The binder covers a mostly helical surface of tubulin-specific chaperone A, where a hydrophobic patch lies among charged side chains and next to the end of the protein chain. The binder is an antibody Fv, and residues are numbered sequentially along each chain shown. All structures and outcomes here are computed predictions, with no binding measurements behind them.

Target sequence: MSDVASLRKQLKIKTGSAKRLYKEHRLYQKEAEDLKRKLDQHIADNAEEWDIKNTRRMLEESGKMITDSATRLGAVVQEIRDLVVAAEQNPELAEDEELMKARETLEEVSV

Starting design: VH: QVQLVQSGAEVKKPGASVKVSCKASGYTFRKYAINWVRQAPRQGLEWMGMISLTIRKTRYAQKFKDRVTMTRDTSTSTVYMELSSLRSEDTAVYYCARALTYIPERDYLDYWGQGTLVTVSS VL: DIVMTQTPLSLSVTPGQPASISCRSSESLPVLFGYTRLYWYLHKPGQPPQLLIYLVSNRYSGVPDRFSGSGSGTDFTLKISRVEAEDVGVYYCMQKEEGIRTFGGGTKVEIK

In silico complex, binder last:
């Protein structure tokens, strides 16, 4: 497989992985926001201790998933950066669709 | 040496459009996004939008999305910001600034143009 | 859009004294890759804005070590350990999320 074909394939695979991890990360962030609002509402309503404790536990678990997904996403993002640097030095890839998608993904996930 | 040089001051009437240029030099033009930020008199900084020169995409602040257009001319290393349907509230100094958006650790506005005063008055 | 609220609106500081500027976001700012996209800029009269701090706590090249940033979640702080005359201007926090940037309202720092 040529260096060009190999770089294009790796860019495609790693970009796909980053997109999936990013969506997971965003879902956990949204989940944590919703759980925080629910926890605050339970406290304001003087809900039973069980409801408060359970909601607090779920918020903690969501926080762990946020950290885990961020760590895994960071590793994939670094791989994509290295691939982008390599691809940018190859004139045959200057306008390549997978290189452009990788750059877009890097920009999107750097939110 | 990185430079962003903007076009000169403009005086416009309400309802008109203005097109401000930002010419880049001293770096690889296509790798950086150009952002536009304005400051009206006695107001704070306000981000208007950006044009990514790597992936040919634009993003606009919701406030401006119906009136602003950002374009580029790669042959002259220049980005343009056009604001239409001008109102007196659009009187401001308009700045361009660059960011390396696909490298998270460098996605910051490090070099700015000198600013362009746009005055909208009848 | 995320709203960034700065306090105080202005500070009058004796030279050599510390200054502290607070920035609060309307939503918790996410942490991705170990980073929170929170920045501080200084806008001096007659000059374009200049970057001071990126990703909460990192000083940009050439920024004196008397400037420091900290914070997480919704609460962020810029500190100047000893204010000097050259520090006069308006300080802005800024955040980026989903490709959208928003500035705080600014904090004017003056020497008295």

The starting design serves as the current lead until an edited version ranks above it.

Problem: Heavy-chain P104, in CDR-H3, rests against target R81 and S110. What happens when P104D puts an acid beside that arginine?

Solution: The calculation strongly disfavors the design. It yields no reliable pose, so the new contacts are unknown. Aspartate may be costly to strip of water here, and a nearby arginine does not guarantee a salt bridge.

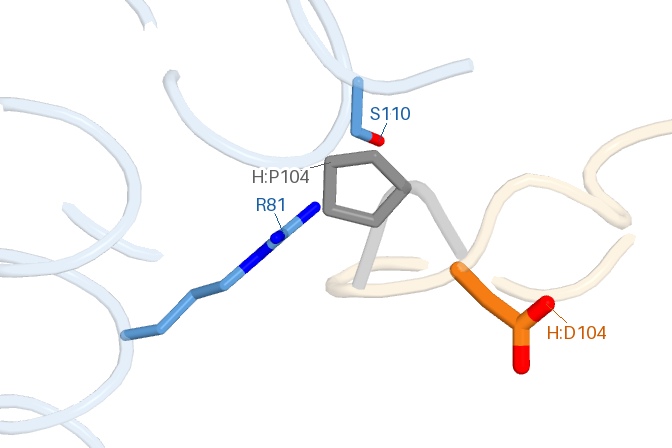
Heavy-chain P104D is shown with target R81 and S110, with the old side chain gray, the new one orange and target residues blue. In every panel, a dashed line is a polar contact in that particular model; only those that persist from model to model count as bonds in the text.

Problem: Heavy-chain D107, also in CDR-H3, has no lasting contact with the target. How does the charge reversal D107R fare?

Solution: It is heavily disfavored, and the binder cannot be placed with confidence. Direct contacts do not explain this, though the aspartate may help shape the loop.

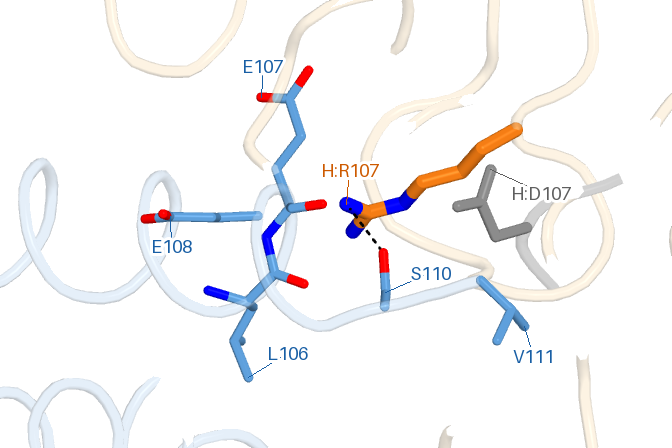
Heavy-chain D107R is shown with target L106, E107, E108, S110 and V111.

Problem: Heavy-chain T54 in CDR-H2 lies against target R103. What does the aromatic ring of T54F do?

Solution: This design is disfavored by a wide margin. No dependable pose emerges, but one inference is that the ring is too bulky for a site that fits threonine.

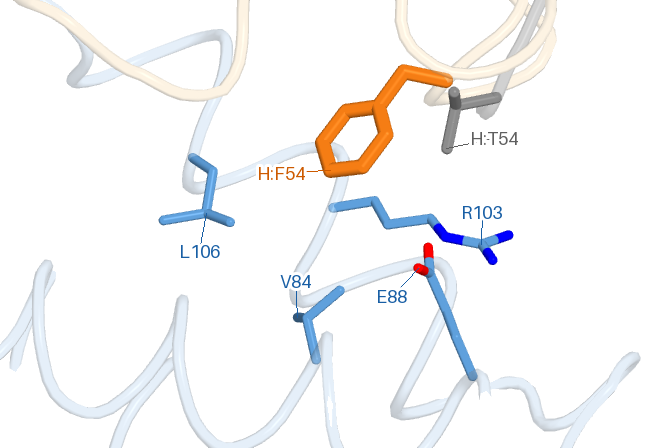
Heavy-chain T54F is shown with target V84, E88, R103 and L106.

Problem: Light-chain E98 in CDR-L3 grazes target R26 and V111. What follows from E98Y?

Solution: The calculation disfavors it and leaves the pose uncertain. Losing a negative charge near target R26 may remove a useful attraction.

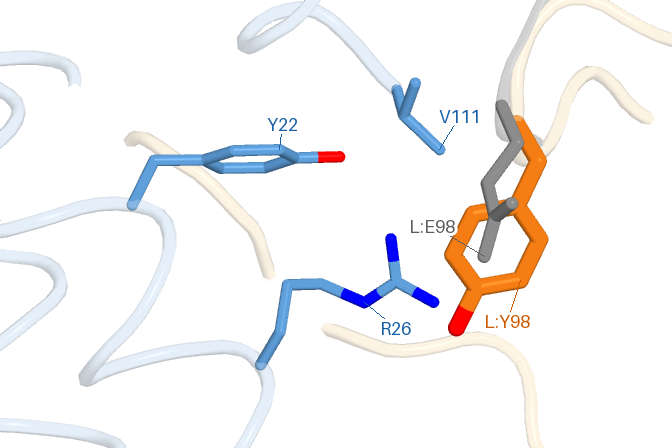
Light-chain E98Y, laid onto the earlier design's pose, is shown with target Y22, R26 and V111.

Problem: Next door, light-chain E97 only brushes target V111. How does the neutral amide of E97N compare?

Solution: E97N is favored, and this design becomes the current lead. The asparagine still only brushes V111, while heavy-chain R30 loses its salt bridge to target E95. These contacts do not explain the gain, although shedding a negative charge near the target's acidic tail may help.

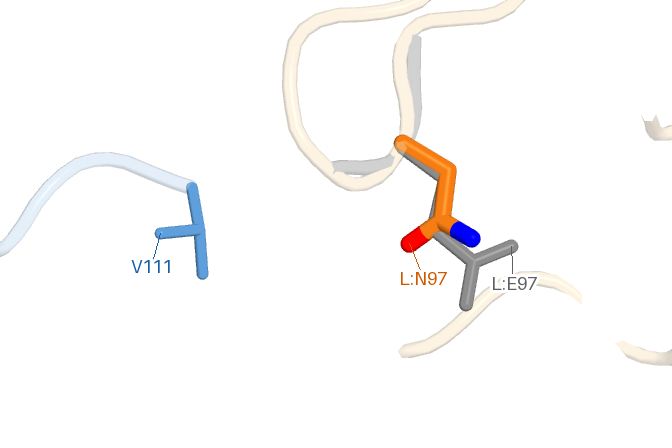
Light-chain E97N is shown with target V111, with the old binder laid onto the new pose.

Problem: Heavy-chain R30 in CDR-H1 now sits near the like-charged target R103. Light-chain N97 skims target V111, and light-chain E98 shares a backbone hydrogen bond with that valine. What comes of heavy-chain R30W + light-chain N97T + light-chain E98F?

Solution: The combination is strongly disfavored, with no trustworthy pose to inspect. Two new aromatic side chains may be hard to accommodate, but no single edit can be blamed.

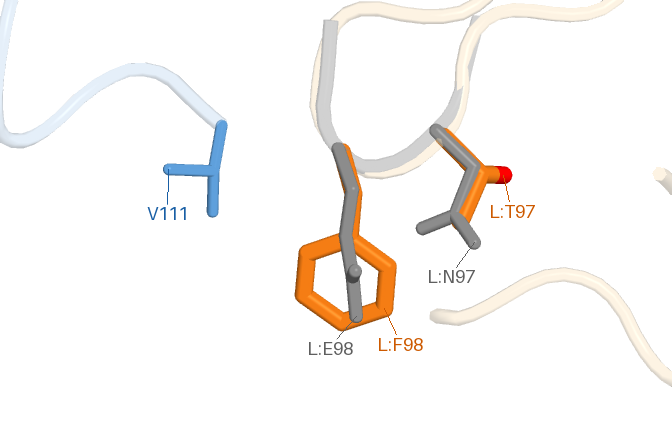
Light-chain N97T + E98F, laid onto the earlier design's pose, is shown with target V111.

Problem: In the current lead, heavy-chain P104 makes only glancing contact with target R81 and S110. Heavy-chain L109 in CDR-H3 and light-chain V31 in CDR-L1 have no steady target partner. How does heavy-chain P104I + heavy-chain L109F + light-chain V31E rank?

Solution: The calculation favors it, and all three edits pass into the current lead. The isoleucine just reaches R81, and the other two new residues still make no steady contact. Elsewhere, heavy-chain R59 settles against target V111 and light-chain R37 gains a hydrogen bond to that residue's backbone, while heavy-chain T101 loses one to target E107. The edits may indirectly improve the fit around the target's tail, but their shares cannot be separated.

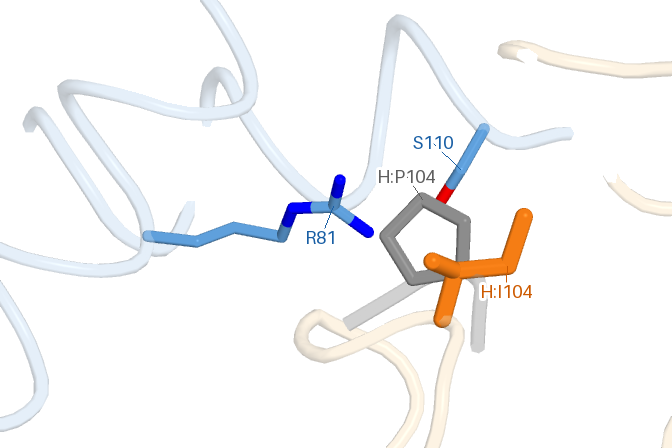
Heavy-chain P104I is shown with target R81 and S110.

Problem: Heavy-chain E105 in CDR-H3 forms a salt bridge with target R81. What if E105G removes the side chain?

Solution: The design is disfavored. Glycine makes no steady contact, and heavy-chain R59 leaves target V111, although heavy-chain T101 regains its bond to target E107. The lost salt bridge is the likely cost, perhaps along with a more flexible loop.

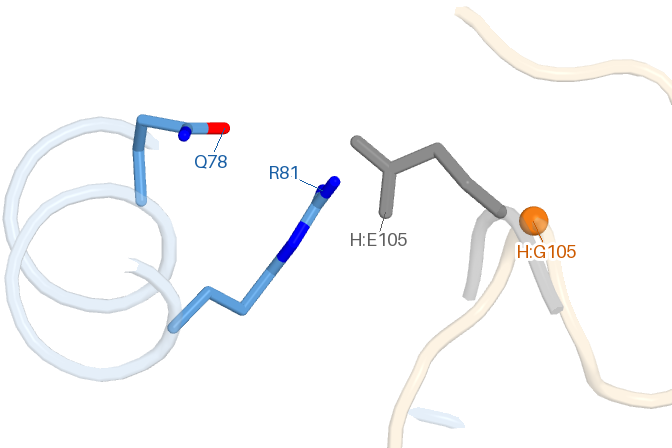
Heavy-chain E105G is shown with target Q78 and R81.

Problem: Heavy-chain I104 lightly touches target R81. How does aspartate fare in this newer setting, as I104D?

Solution: It is strongly disfavored again. The aspartate grazes R81 without forming a salt bridge, and the pose shifts. Heavy-chain R59 pairs with target E107 and light-chain L32 meets target V111, but heavy-chain K31 loses its contacts with target E88 and R103. Both aspartate designs suggest that this position suits a nonpolar residue better than a second acid beside heavy-chain E105.

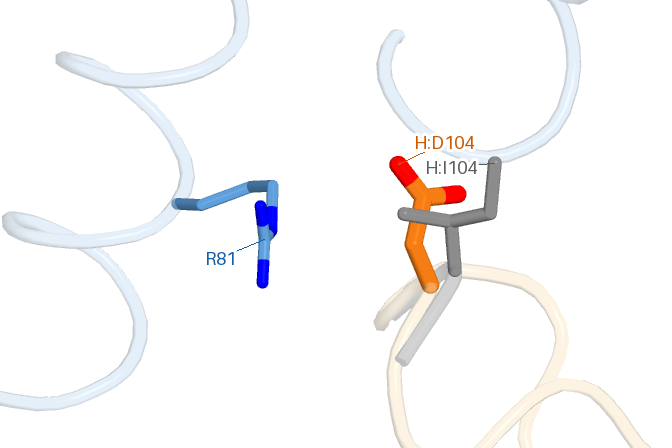
Heavy-chain I104D is shown with target R81.

Problem: Heavy-chain K31 in CDR-H1 forms a salt bridge with target E88 and leans on target R103 despite their like charges. Heavy-chain T54 contacts target R103 and E104, and light-chain E98 brushes target V111. What is the effect of heavy-chain K31Y + heavy-chain T54Y + light-chain E98F?

Solution: The calculation sharply disfavors the set. Heavy-chain Y31 lies against E88 and R103 and hydrogen-bonds to the latter, heavy-chain Y54 keeps only R103, and light-chain F98 makes a backbone hydrogen bond with V111. These contacts may not repay the lost salt bridge. Aromatic residues at the latter two positions are also disfavored as single edits, so the cost may be shared.

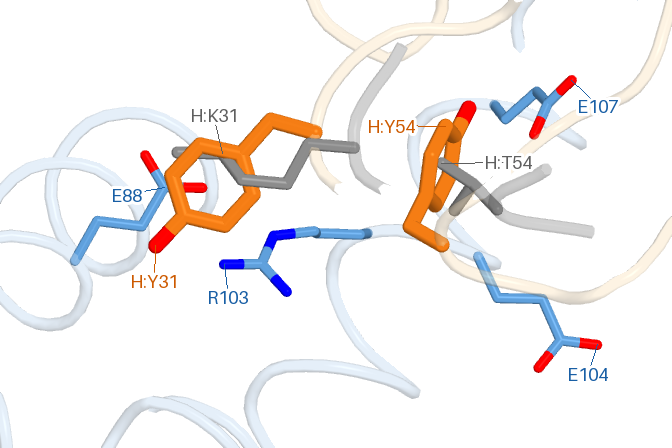
Heavy-chain K31Y + T54Y is shown with target E88, R103, E104 and E107.

Problem: Heavy-chain S52 in CDR-H2 hydrogen-bonds to target E107. In CDR-L1, light-chain F33 covers target L73, G74, V77 and V109, while light-chain Y35 skims target R81. Where does heavy-chain S52R + light-chain F33H + light-chain Y35W land?

Solution: It is heavily disfavored. The arginine forms a salt bridge with E107, and heavy-chain K57 gains another with target E108. However, the histidine keeps only G74 and V77, the tryptophan has no steady contact, and some heavy-chain packing is lost. Poorer coverage of the hydrophobic patch plausibly outweighs the new charge pairs, though that edit is not tested alone.

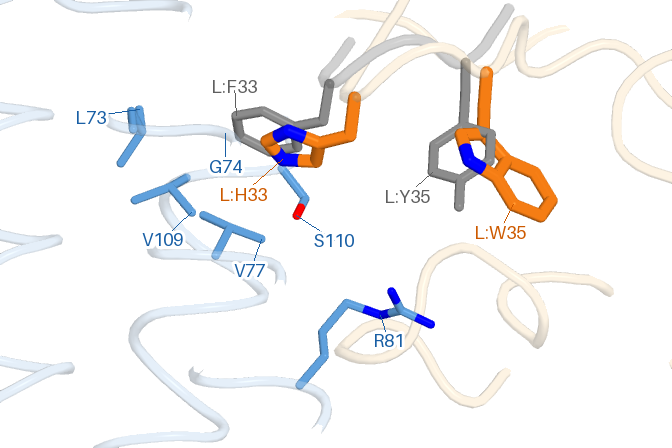
Light-chain F33H + Y35W is shown with target L73, G74, V77, R81, V109 and S110.

Problem: Light-chain F33 covers that same patch, light-chain R37 in CDR-L1 hydrogen-bonds to the backbone of target S110 and V111, and light-chain E98 grazes V111. What happens when light-chain F33L + R37I + E98I makes all three aliphatic?

Solution: The calculation disfavors this design. In a shifted pose, the leucine meets target G74, V77, Q78 and R81 but leaves L73 and V109, and both isoleucines make only faint contacts. CDR-H2 gains contacts, while heavy-chain K31 loses its salt bridge to target E88. Giving up the tail hydrogen bonds and part of the patch may both contribute.

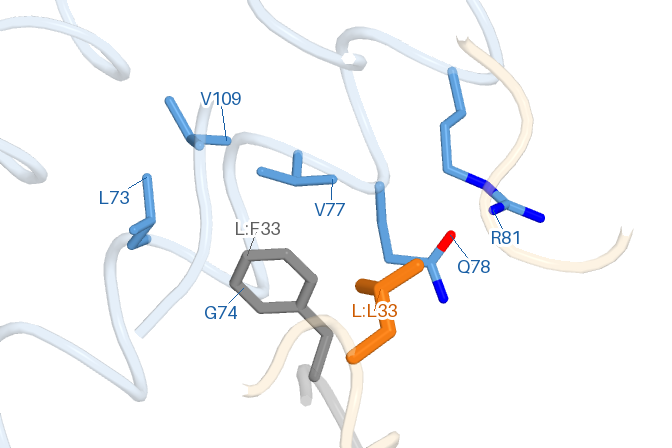
Light-chain F33L is shown with target L73, G74, V77, Q78, R81 and V109.

Problem: Heavy-chain I55 in CDR-H2 rests on target E104 and E107. What does I55K bring?

Solution: The edit is favored and joins the current lead. The lysine itself makes no steady contact. Heavy-chain L53 now lies against target R103 and E107, heavy-chain T101 recovers its hydrogen bond to E107, and heavy-chain T54 leaves R103. A flexible positive side chain may suit this acidic neighborhood better than isoleucine and let nearby residues settle.

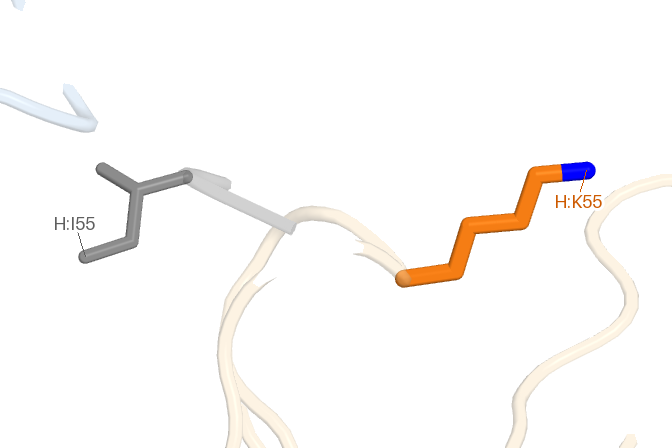
Heavy-chain I55K is shown with the old binder laid onto the new pose and no target residue near enough to draw.

Problem: Heavy-chain A99, at the base of CDR-H3, has no stable target contact. Does the hydroxyl added by A99S matter?

Solution: The calculation is essentially indifferent, so the current lead keeps alanine. Serine makes no steady contact either, which fits a small change away from the interface.

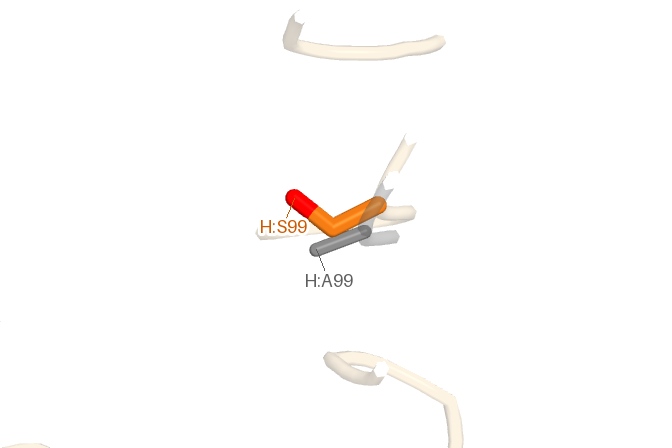
Heavy-chain A99S is shown with no target residue near enough to draw.

Problem: Light-chain N97 remains in faint contact with target V111. How does the smaller N97S compare?

Solution: It ranks about level, and asparagine stays. Serine also brushes V111, while light-chain F33 loses contact with target V109. Either small, neutral polar residue seems acceptable here.

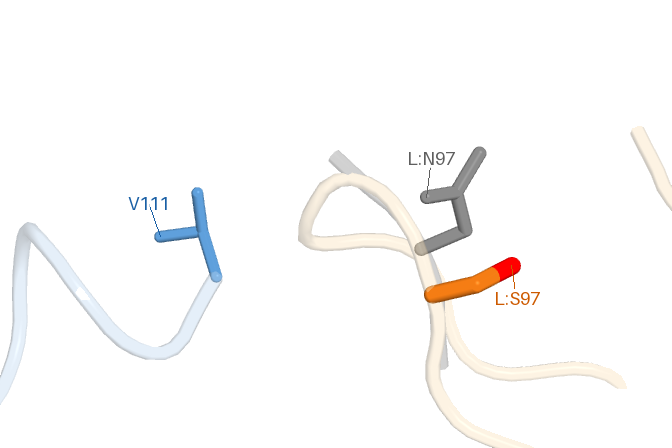
Light-chain N97S is shown with target V111.

Problem: Light-chain R37 donates hydrogen bonds to the backbone of target S110 and V111. What does R37T do by itself?

Solution: This edit is disfavored. Threonine makes no steady contact, and heavy-chain R59 slips off V111. Light-chain K96 gains a bond to the S110 backbone and heavy-chain K57 pairs with target E108, apparently without compensating. Like isoleucine, threonine probably lacks the reach of arginine.

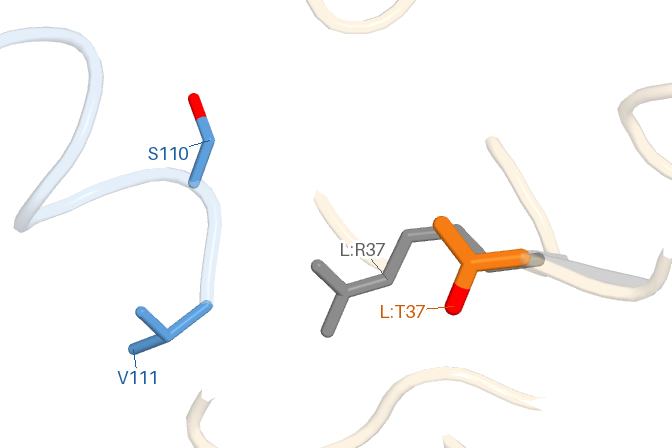
Light-chain R37T is shown with target S110 and V111.

The best design overall carries heavy-chain I55K + P104I + L109F and light-chain V31E + E97N. The calculation strongly favors it over the start, and its predicted interface is moderately confident.

Final design: VH: QVQLVQSGAEVKKPGASVKVSCKASGYTFRKYAINWVRQAPRQGLEWMGMISLTKRKTRYAQKFKDRVTMTRDTSTSTVYMELSSLRSEDTAVYYCARALTYIIERDYFDYWGQGTLVTVSS VL: DIVMTQTPLSLSVTPGQPASISCRSSESLPELFGYTRLYWYLHKPGQPPQLLIYLVSNRYSGVPDRFSGSGSGTDFTLKISRVEAEDVGVYYCMQKNEGIRTFGGGTKVEIK

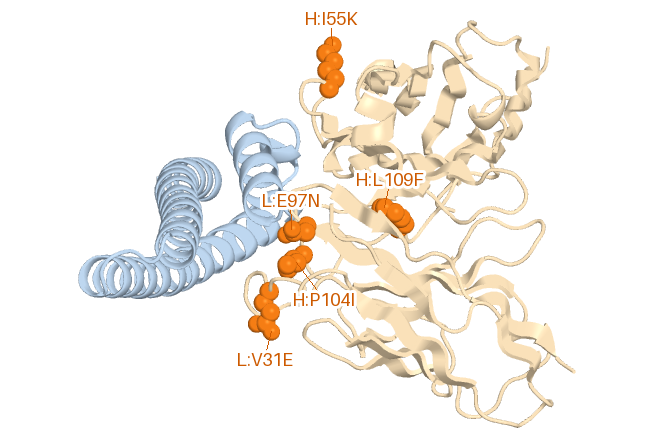
The final complex is shown with the target pale blue, the binder pale orange and side chains that differ from the start as orange spheres.

The predictions favor a binder that holds both the target's helices and its tail. On the light chain, that means phenylalanine at 33 over target L73, G74, V77 and V109, and arginine at 37 reaching the backbone of target S110 and V111. It also means a small neutral residue at 97 and glutamate at 98, which in the final model pairs with target R26.

On the heavy chain, the predictions favor keeping E105 opposite target R81 and, on less direct evidence, K31 opposite target E88. Heavy-chain S52 and T101 offer hydroxyls to target E107, while heavy-chain L53 and Y102 lie against target R103, with Y102 also bonding to E88. None of these four is tested alone. Lysine is preferred to isoleucine at heavy-chain 55, and a nonpolar residue appears to suit heavy-chain 104.

The predictions argue against aspartate at heavy-chain 104, arginine at heavy-chain 107, aromatic rings at heavy-chain 54 or light-chain 98, and shorter side chains at light-chain 37. The favored edits make little direct contact themselves, which suggests keeping the main contacts and adjusting the residues around them.